A tryptophan in a loop, just ahead of a closely spaced pair of cysteines, marks this site on a glutaredoxin domain-containing protein from Gammaproteobacteria. The binder is an antibody Fv. Nothing here is measured in a lab: the structures are predicted, and each effect is judged by a computed interface score.

Target sequence: MPLKALALLLFSLVIADYFHLLEPRLTPNNKSVILYSTSWCRYCEQARDFFTRQNIHFIEKDIERDPIARQEYEQYHGQGVPLIVINDTLMQGFQARRFQQLYEK

Starting antibody: VH: QVQLVQSGAEVKKPGASVKVSCRASGYTYTYGVTSWVRQAPGQGLEWMGWISLSLGFTDYSQKLQGRVTMTTDTSTNTVYMELRTLQSDDTAVYYCARSDSDDDDASSDEAMDVWGQGTTVTVSS VL: DVVMTQSPLSLPVTLGQPASISCRSSQSLVFFGISTFLNWFQQGPGQSPRRLIYKASNRSSGVPDRFSGSGSGTDFTLKISRVEAEDVGVYYCMQSLGYPDTFGGGTKVEIK

Co-folded model of the target and the binder:
Amino acid sequence: MPLKALALLLFSLVIADYFHLLEPRLTPNNKSVILYSTSWCRYCEQARDFFTRQNIHFIEKDIERDPIARQEYEQYHGQGVPLIVINDTLMQGFQARRFQQLYEK
Amino acid sequence: QVQLVQSGAEVKKPGASVKVSCRASGYTYTYGVTSWVRQAPGQGLEWMGWISLSLGFTDYSQKLQGRVTMTTDTSTNTVYMELRTLQSDDTAVYYCARSDSDDDDASSDEAMDVWGQGTTVTVSS
Amino acid sequence: DVVMTQSPLSLPVTLGQPASISCRSSQSLVFFGISTFLNWFQQGPGQSPRRLIYKASNRSSGVPDRFSGSGSGTDFTLKISRVEAEDVGVYYCMQSLGYPDTFGGGTKVEIK
């Protein structure tokens, strides 16, 4: 009986994680978040969705359409999209766990 | 509306290279990505990679890494895919595809709306 | 890599009747409960593929409303409410959550 209940709980936790029911809740802070992106980039879309869902304020800069954004991106030695800047810390690409570590540090 | 026009069929020997072109006709794109997908005879679809038109960024399937190179010529609105060290199992129809929109709100979910007519590459001795 | 499994492999259909194609992914295609990265393509005989559905249930421009997509997580369905002669061909699902994009093996729809 307890083993079956534990198995159902573990299965439910896996399902909840995929539906964001147990996603980490970030505490918004005053750190600057800049997203260097393109409109077609699926990992940029994922970052954008994550920031919006977590109520994280960010500035988005499209490196295809904005020459100033592209110059900034190149000065950061960007490699692909997205490039995320949290204050002065760079994150190449987007992974929710990695972002949380940098944002909350 | 917009058409993606690919270069003609190619017959190659094992060990050779092939370079397929994909040109947008009826509209001049500035932004976005072009994806490449191939289909061996009687088989399904296999993703090869993509290249951004304006930035030249690429992402290649790991299976083809080291053998494939994609390039752009923005003056002719053309994308190229080169596959090197051809083997018989590279025999396929090669397709390019992209979004039908150059809009700033085009998203990743609109990729592969427009497909080229396909380029048959036959690798035989 | 995400494995996409389609069934049936062959689907003989009667004109005017409904048809249903199944696609299953080896992992969830849902990102944070917001977006589902599943696409459906149609390839007529001797033709290039054409996208029918994106994000599981959205019809691409110019796609008739007899086509509908549904599902979430790992199980997805493409439905044709009333099959027409032009619907013959091979149908593919594709995941676009992460690279490489991977396709199902295809379902051949033909008029019986």

Numbering runs sequentially along each chain, with no antibody scheme. At the start, heavy-chain Val33, Trp50 and Ser52 surround that tryptophan, target Trp40, while heavy-chain Leu55 and Phe57 lie against target Ile63. The light chain follows the target helix bearing Arg42, Glu45, Gln46 and Arg53. Each candidate is made from, and compared with, the best design so far.

What does heavy-chain Y31F/S107T do?

Prediction: The score is about the same, so the starting design stays. In CDR-H1, Phe31 rests against target Glu64 and Arg65 as tyrosine did, suggesting that the hydroxyl is dispensable. Position 107 in CDR-H3 only grazes the target with either side chain.

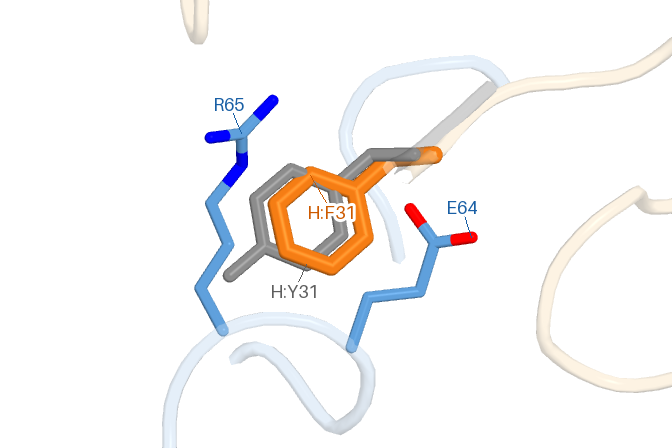
Heavy-chain Y31F beside target Glu64 and Arg65, with the old side chain gray, the new one orange and target residues blue. Only one of the repeated predictions is pictured each time, with dashes for its possible hydrogen bonds; a bond that most other predictions lack is treated as absent in the text.

How does heavy-chain Y31D with light-chain I34R fare?

Prediction: It is a far poorer predicted binder, and the antibody cannot be placed reliably. Heavy-chain Tyr31 lay against target Glu64 and Arg65, and light-chain Ile34 against target Asp49 and Arg53. The short aspartate may lose the ring's packing while repelling Glu64, and the new arginine may repel Arg53, though neither mutation is tested alone.

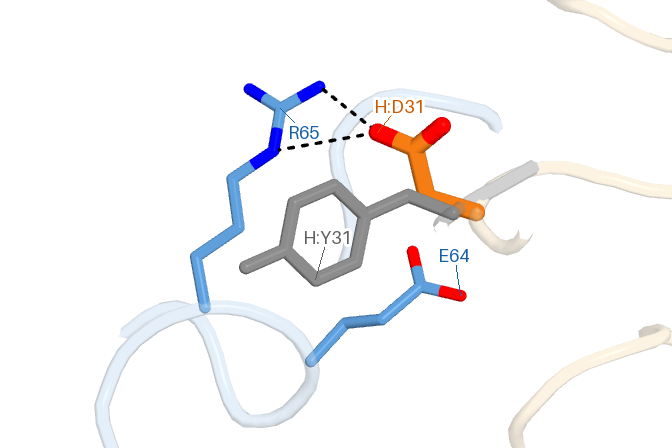
Heavy-chain Y31D with target Glu64 and Arg65.

What about light-chain F37Y?

Prediction: The modelled interface improves, and the mutation is carried forward. Phe37 in CDR-L1 only brushed target Glu45 and Gln46, whereas tyrosine hydrogen-bonds to Glu45. The hydroxyl probably helps by reaching the carboxylate from a ring that already fits.

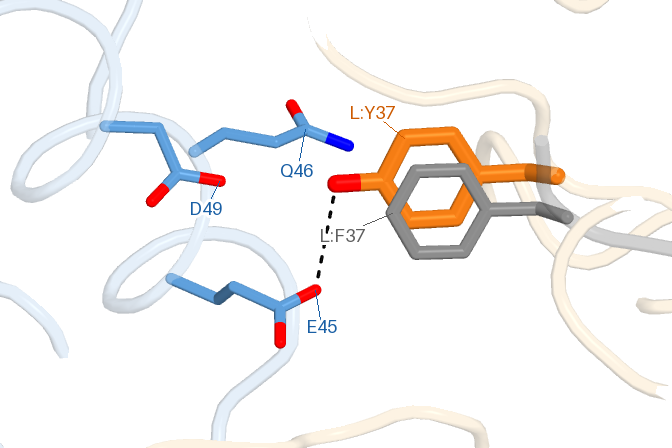
Light-chain F37Y near target Glu45, Gln46 and Asp49.

What follows from heavy-chain S108Y with light-chain L97F?

Prediction: This candidate is inferior by the score. Heavy-chain Ser108 hydrogen-bonded to target Glu45, and the light-chain Leu97 backbone to target Gln46. Now the antibody shifts, taking Tyr108 to target Gln100, Gln101 and Glu104, and Phe97 to target Tyr43 and Gln95. One or both rings may be too bulky for the original fit.

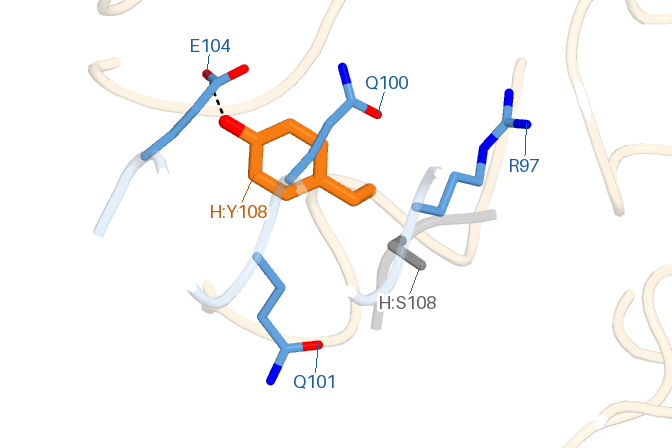
Heavy-chain S108Y with target Arg97, Gln100, Gln101 and Glu104, the old binder laid onto the new pose.

How does heavy-chain V33Y with light-chain F32D compare?

Prediction: The score holds about level, and neither mutation is kept. Heavy-chain Tyr33 meets target Trp40 as valine did. Light-chain Asp32 gives up the ring's contacts with target Glu23 and Ala96, retains target Phe50 and forms a salt bridge with target Arg53, perhaps an even trade.

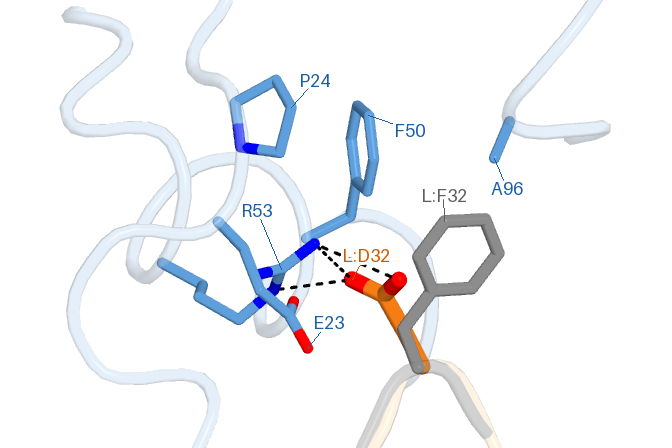
Light-chain F32D among target Glu23, Pro24, Phe50, Arg53 and Ala96.

What happens with heavy-chain S52R/E110D?

Prediction: The modelled interface deteriorates sharply, leaving no dependable pose. Ser52 in CDR-H2 sat against target Trp40, where arginine may lack room. Glu110 in CDR-H3 formed a salt bridge with target Arg42, which the shorter aspartate may not reach. Either could be responsible.

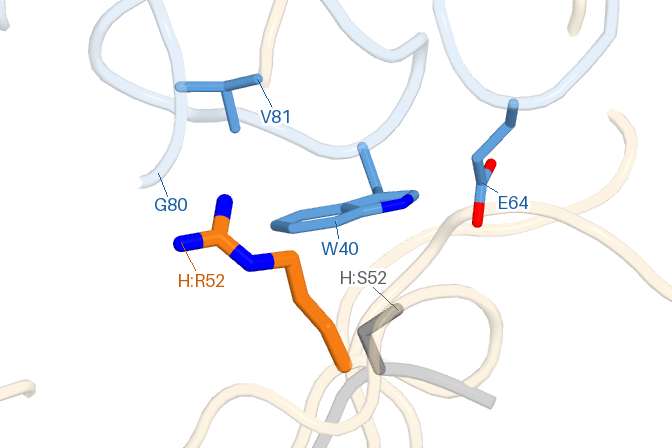
Heavy-chain S52R laid onto the earlier pose, with target Trp40, Glu64, Gly80 and Val81.

What is the effect of heavy-chain L55Y with light-chain I34Y?

Prediction: The pair is predicted to impair binding. Heavy-chain Tyr55 adds a hydrogen bond to target Arg70, and light-chain Tyr34 adds one to target Glu23. However, target Glu64 loses both its contact with heavy-chain position 55 and its hydrogen bond to the heavy-chain Gly32 backbone. Those losses may outweigh the new bonds.

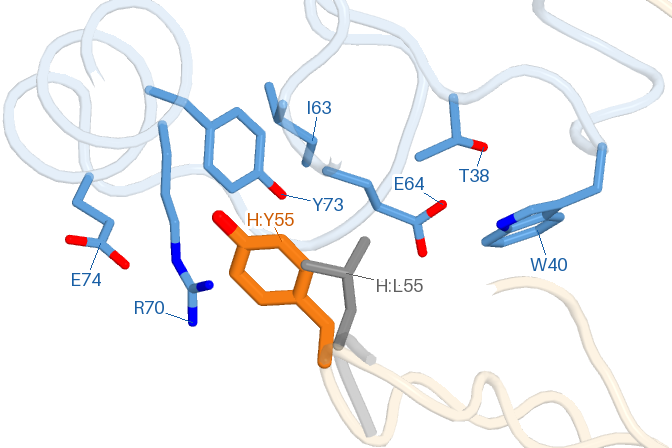
Heavy-chain L55Y near target Trp40, Ile63, Glu64, Arg70 and Tyr73.

And heavy-chain S54R with light-chain Y37T?

Prediction: It is far inferior by the score. Heavy-chain Ser54 hydrogen-bonded to target Glu64, and light-chain Tyr37 to target Glu45. Both bonds disappear as the antibody moves, and Arg54 ends up at target Glu104. Arginine may be too long for the first bond despite its complementary charge, and threonine too short for the second.

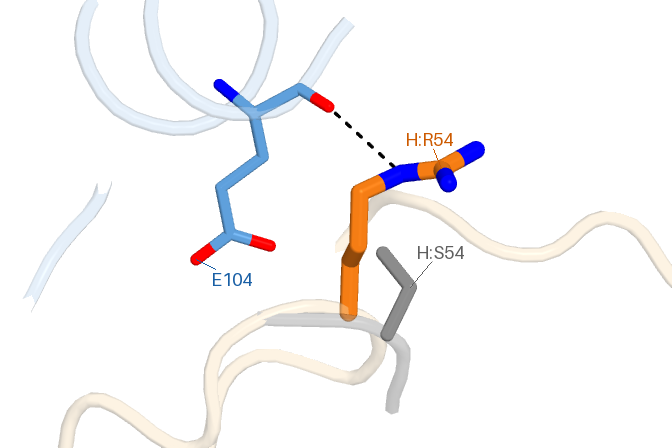
Heavy-chain S54R with target Glu104, the old binder laid onto the new pose.

What does heavy-chain A106G do?

Prediction: Predicted binding is essentially unchanged, and alanine stays. This CDR-H3 residue skims target Ser39 as alanine and target Glu45 as glycine, so the methyl group seems to contribute little.

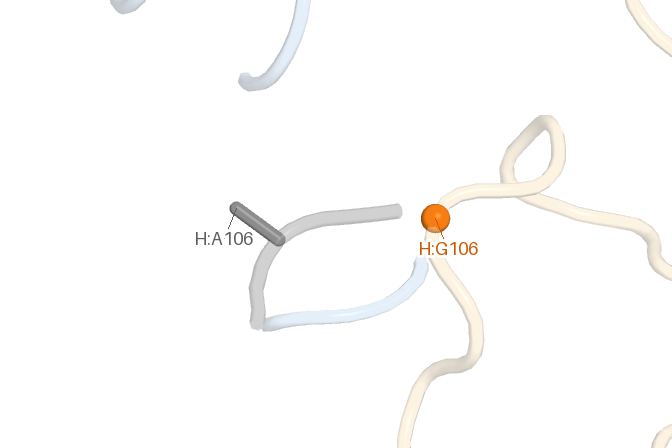
Heavy-chain A106G, the old binder laid onto the new pose, with no target residue close enough to draw.

How does heavy-chain Y31G with light-chain S96A fare?

Prediction: This is a poorer predicted binder. Light-chain position 96 keeps its backbone hydrogen bond to target Arg42. Heavy-chain Gly31 loses the ring's packing against target Glu64 and Arg65, making it the likelier cause, though it is not isolated.

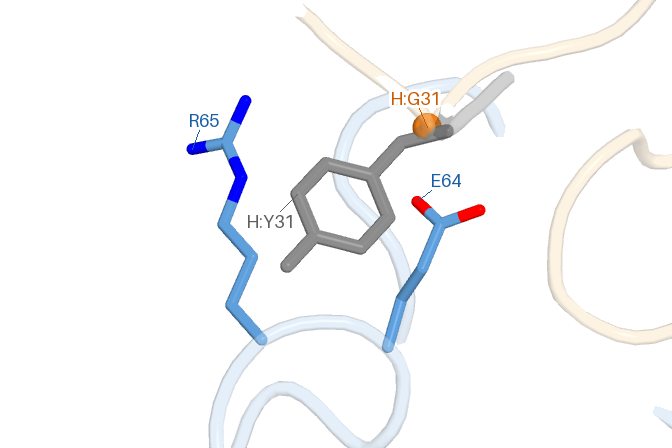
Heavy-chain Y31G beside target Glu64 and Arg65.

What about heavy-chain F57Y/S108K?

Prediction: The pair is predicted to impair binding severely, and no trustworthy arrangement of the complex emerges. Phe57 in CDR-H2 nestled against target Ile63, Tyr73 and Gly80, where an added hydroxyl may not fit. Ser108 in CDR-H3 hydrogen-bonded to target Glu45. Lysine complements that charge but may be too large, as tyrosine may have been. Without a reliable structure, the cause stays uncertain.

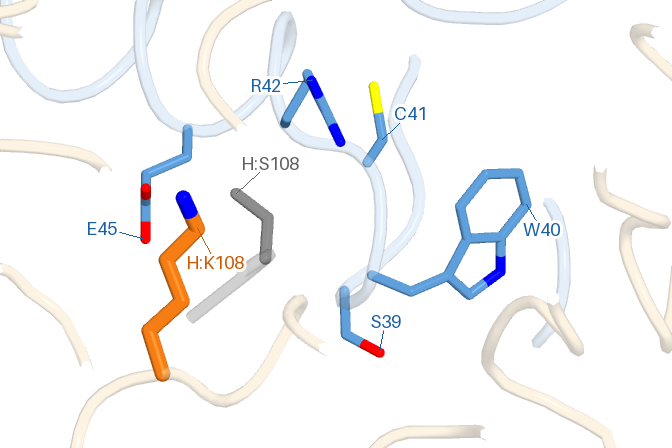
Heavy-chain S108K laid onto the earlier pose, with target Ser39, Trp40, Cys41, Arg42 and Glu45.

What follows from heavy-chain A106L with light-chain F32Y?

Prediction: The candidate is superior by the score and becomes the best design so far. Where alanine hardly reached the target, heavy-chain Leu106 lies against target Arg48 and hydrogen-bonds to it through the backbone. Light-chain Tyr32 keeps phenylalanine's contacts with target Glu23, Phe50 and Ala96. Leucine's greater reach may help, but the credit belongs to the pair.

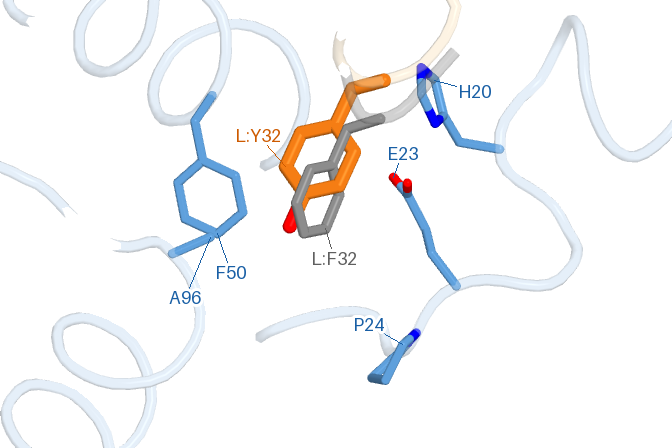
Light-chain F32Y among target His20, Glu23, Pro24, Phe50 and Ala96.

What happens with heavy-chain D104G/A111L?

Prediction: These CDR-H3 mutations are predicted to improve binding, and both are kept. Heavy-chain Asp104 formed a salt bridge with target Arg65 but also sat near the like charge of target Asp62, and glycine removes both interactions. Heavy-chain Leu111 just reaches target Arg42, where alanine had no consistent contact. Relief of repulsion or a more flexible loop may help. Backbone hydrogen bonds are lost elsewhere in the loop, however, so the contacts do not clearly explain the gain.

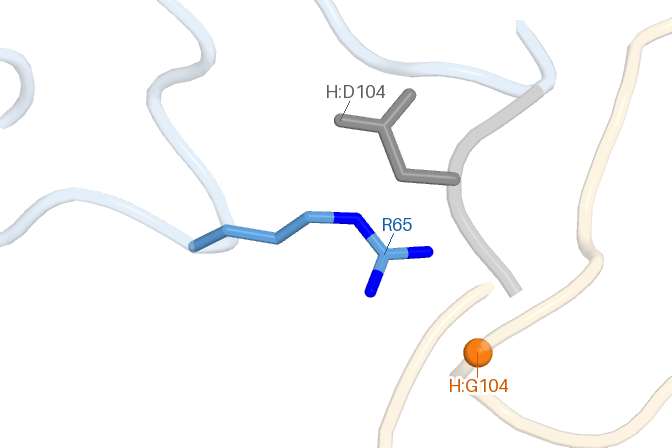
Heavy-chain D104G with target Arg65, the old binder laid onto the new pose.

How does heavy-chain Y31R/S108T compare?

Prediction: It is a better predicted binder and takes over as the best design so far. Heavy-chain Arg31 preserves the packing against target Glu64 and Arg65 and adds a hydrogen bond to target Ser39, despite sharing a charge with Arg65. Its long side chain may stand in for the ring in a way that glycine and aspartate cannot. Heavy-chain Thr108 keeps the hydrogen bond to target Glu45 and the contact with target Trp40, and now also presses against target Arg42 and Glu45. An extra methyl group seems to fit here, though either mutation could account for the gain.

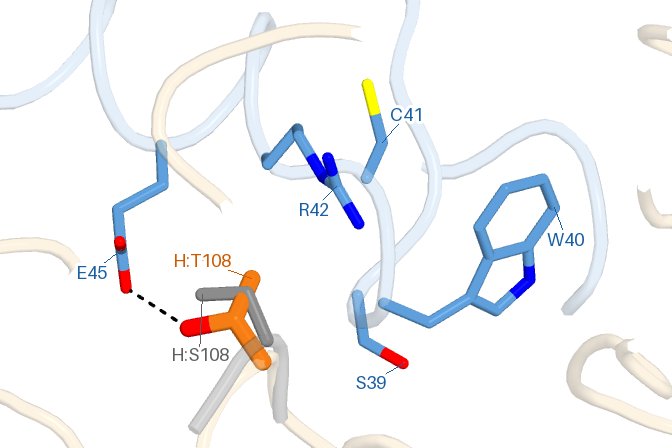
Heavy-chain S108T with target Ser39, Trp40, Cys41, Arg42 and Glu45.

What is the effect of heavy-chain L55G/S107T?

Prediction: The modelled interface deteriorates greatly, and neither mutation is kept. Heavy-chain Leu55 lay against target Ile63, Glu64 and Arg70, while glycine makes no lasting contact. The antibody shifts, and although heavy-chain Thr107 gains a hydrogen bond to target Glu45, bonds to target Ser39 and Glu64 are lost. S107T appeared earlier in a candidate that scored about level, so the missing leucine is the likelier cause.

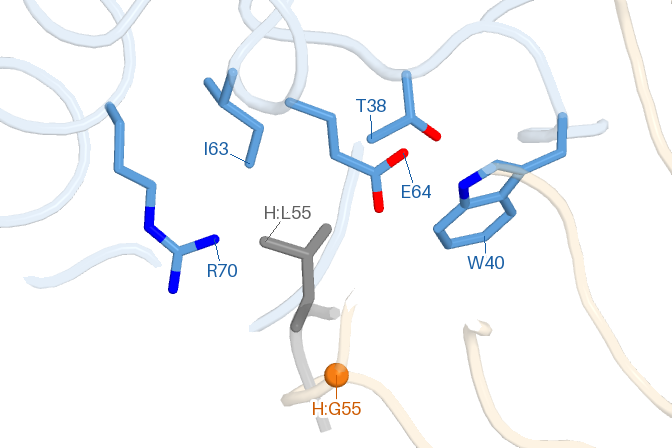
Heavy-chain L55G near target Thr38, Trp40, Ile63, Glu64 and Arg70.

The best design overall carries heavy-chain Y31R/D104G/A106L/S108T/A111L and light-chain F32Y/F37Y. It is far superior to the starting antibody by the score, and its interface is predicted with confidence.

Final antibody: VH: QVQLVQSGAEVKKPGASVKVSCRASGYTYTRGVTSWVRQAPGQGLEWMGWISLSLGFTDYSQKLQGRVTMTTDTSTNTVYMELRTLQSDDTAVYYCARSDSDDGDLSTDELMDVWGQGTTVTVSS VL: DVVMTQSPLSLPVTLGQPASISCRSSQSLVFYGISTYLNWFQQGPGQSPRRLIYKASNRSSGVPDRFSGSGSGTDFTLKISRVEAEDVGVYYCMQSLGYPDTFGGGTKVEIK

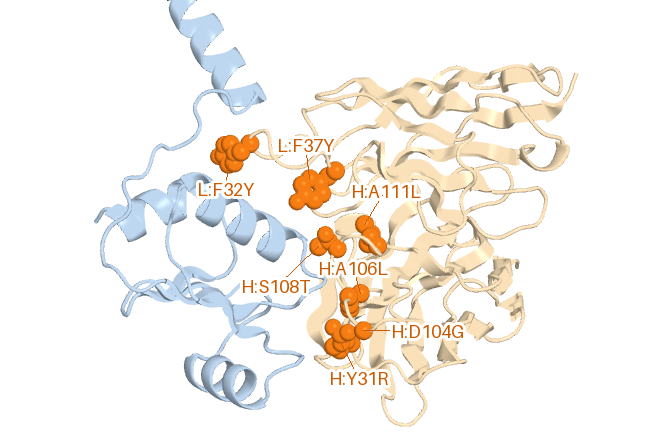
The whole final complex, with the target pale blue, the binder pale orange and the side chains that differ from the start as orange spheres.

What does this target want from a binder?

The predictions favor a heavy chain that encloses target Trp40 with Val33, Trp50 and Ser52, and covers target Ile63 with the hydrophobic Leu55 and Phe57. At target Glu64, they favor hydrogen bonds from heavy-chain Ser54 and the Gly32 backbone, with arginine or an aromatic ring at heavy-chain position 31 lying along target Glu64 and Arg65.

On the helix, target Glu45 is best served in the models by light-chain Tyr37, the only improvement traced to a single mutation, together with light-chain Lys55 and a small hydroxyl-bearing residue at heavy-chain position 108. Light-chain Asp101 pairs with target Arg42, while rings at light-chain positions 31 and 32 cover target Phe50. In CDR-H3, Gly104, Leu106 and Leu111 are favored, each as part of a pair of mutations.

The predictions argue against glycine at heavy-chain positions 31 or 55, aspartate at 31, tyrosine at 55, and long or bulky side chains at 52, 54 or 108, although each was tried alongside another mutation. A complementary charge or an extra hydrogen bond appears to help only when the side chain also fits the space.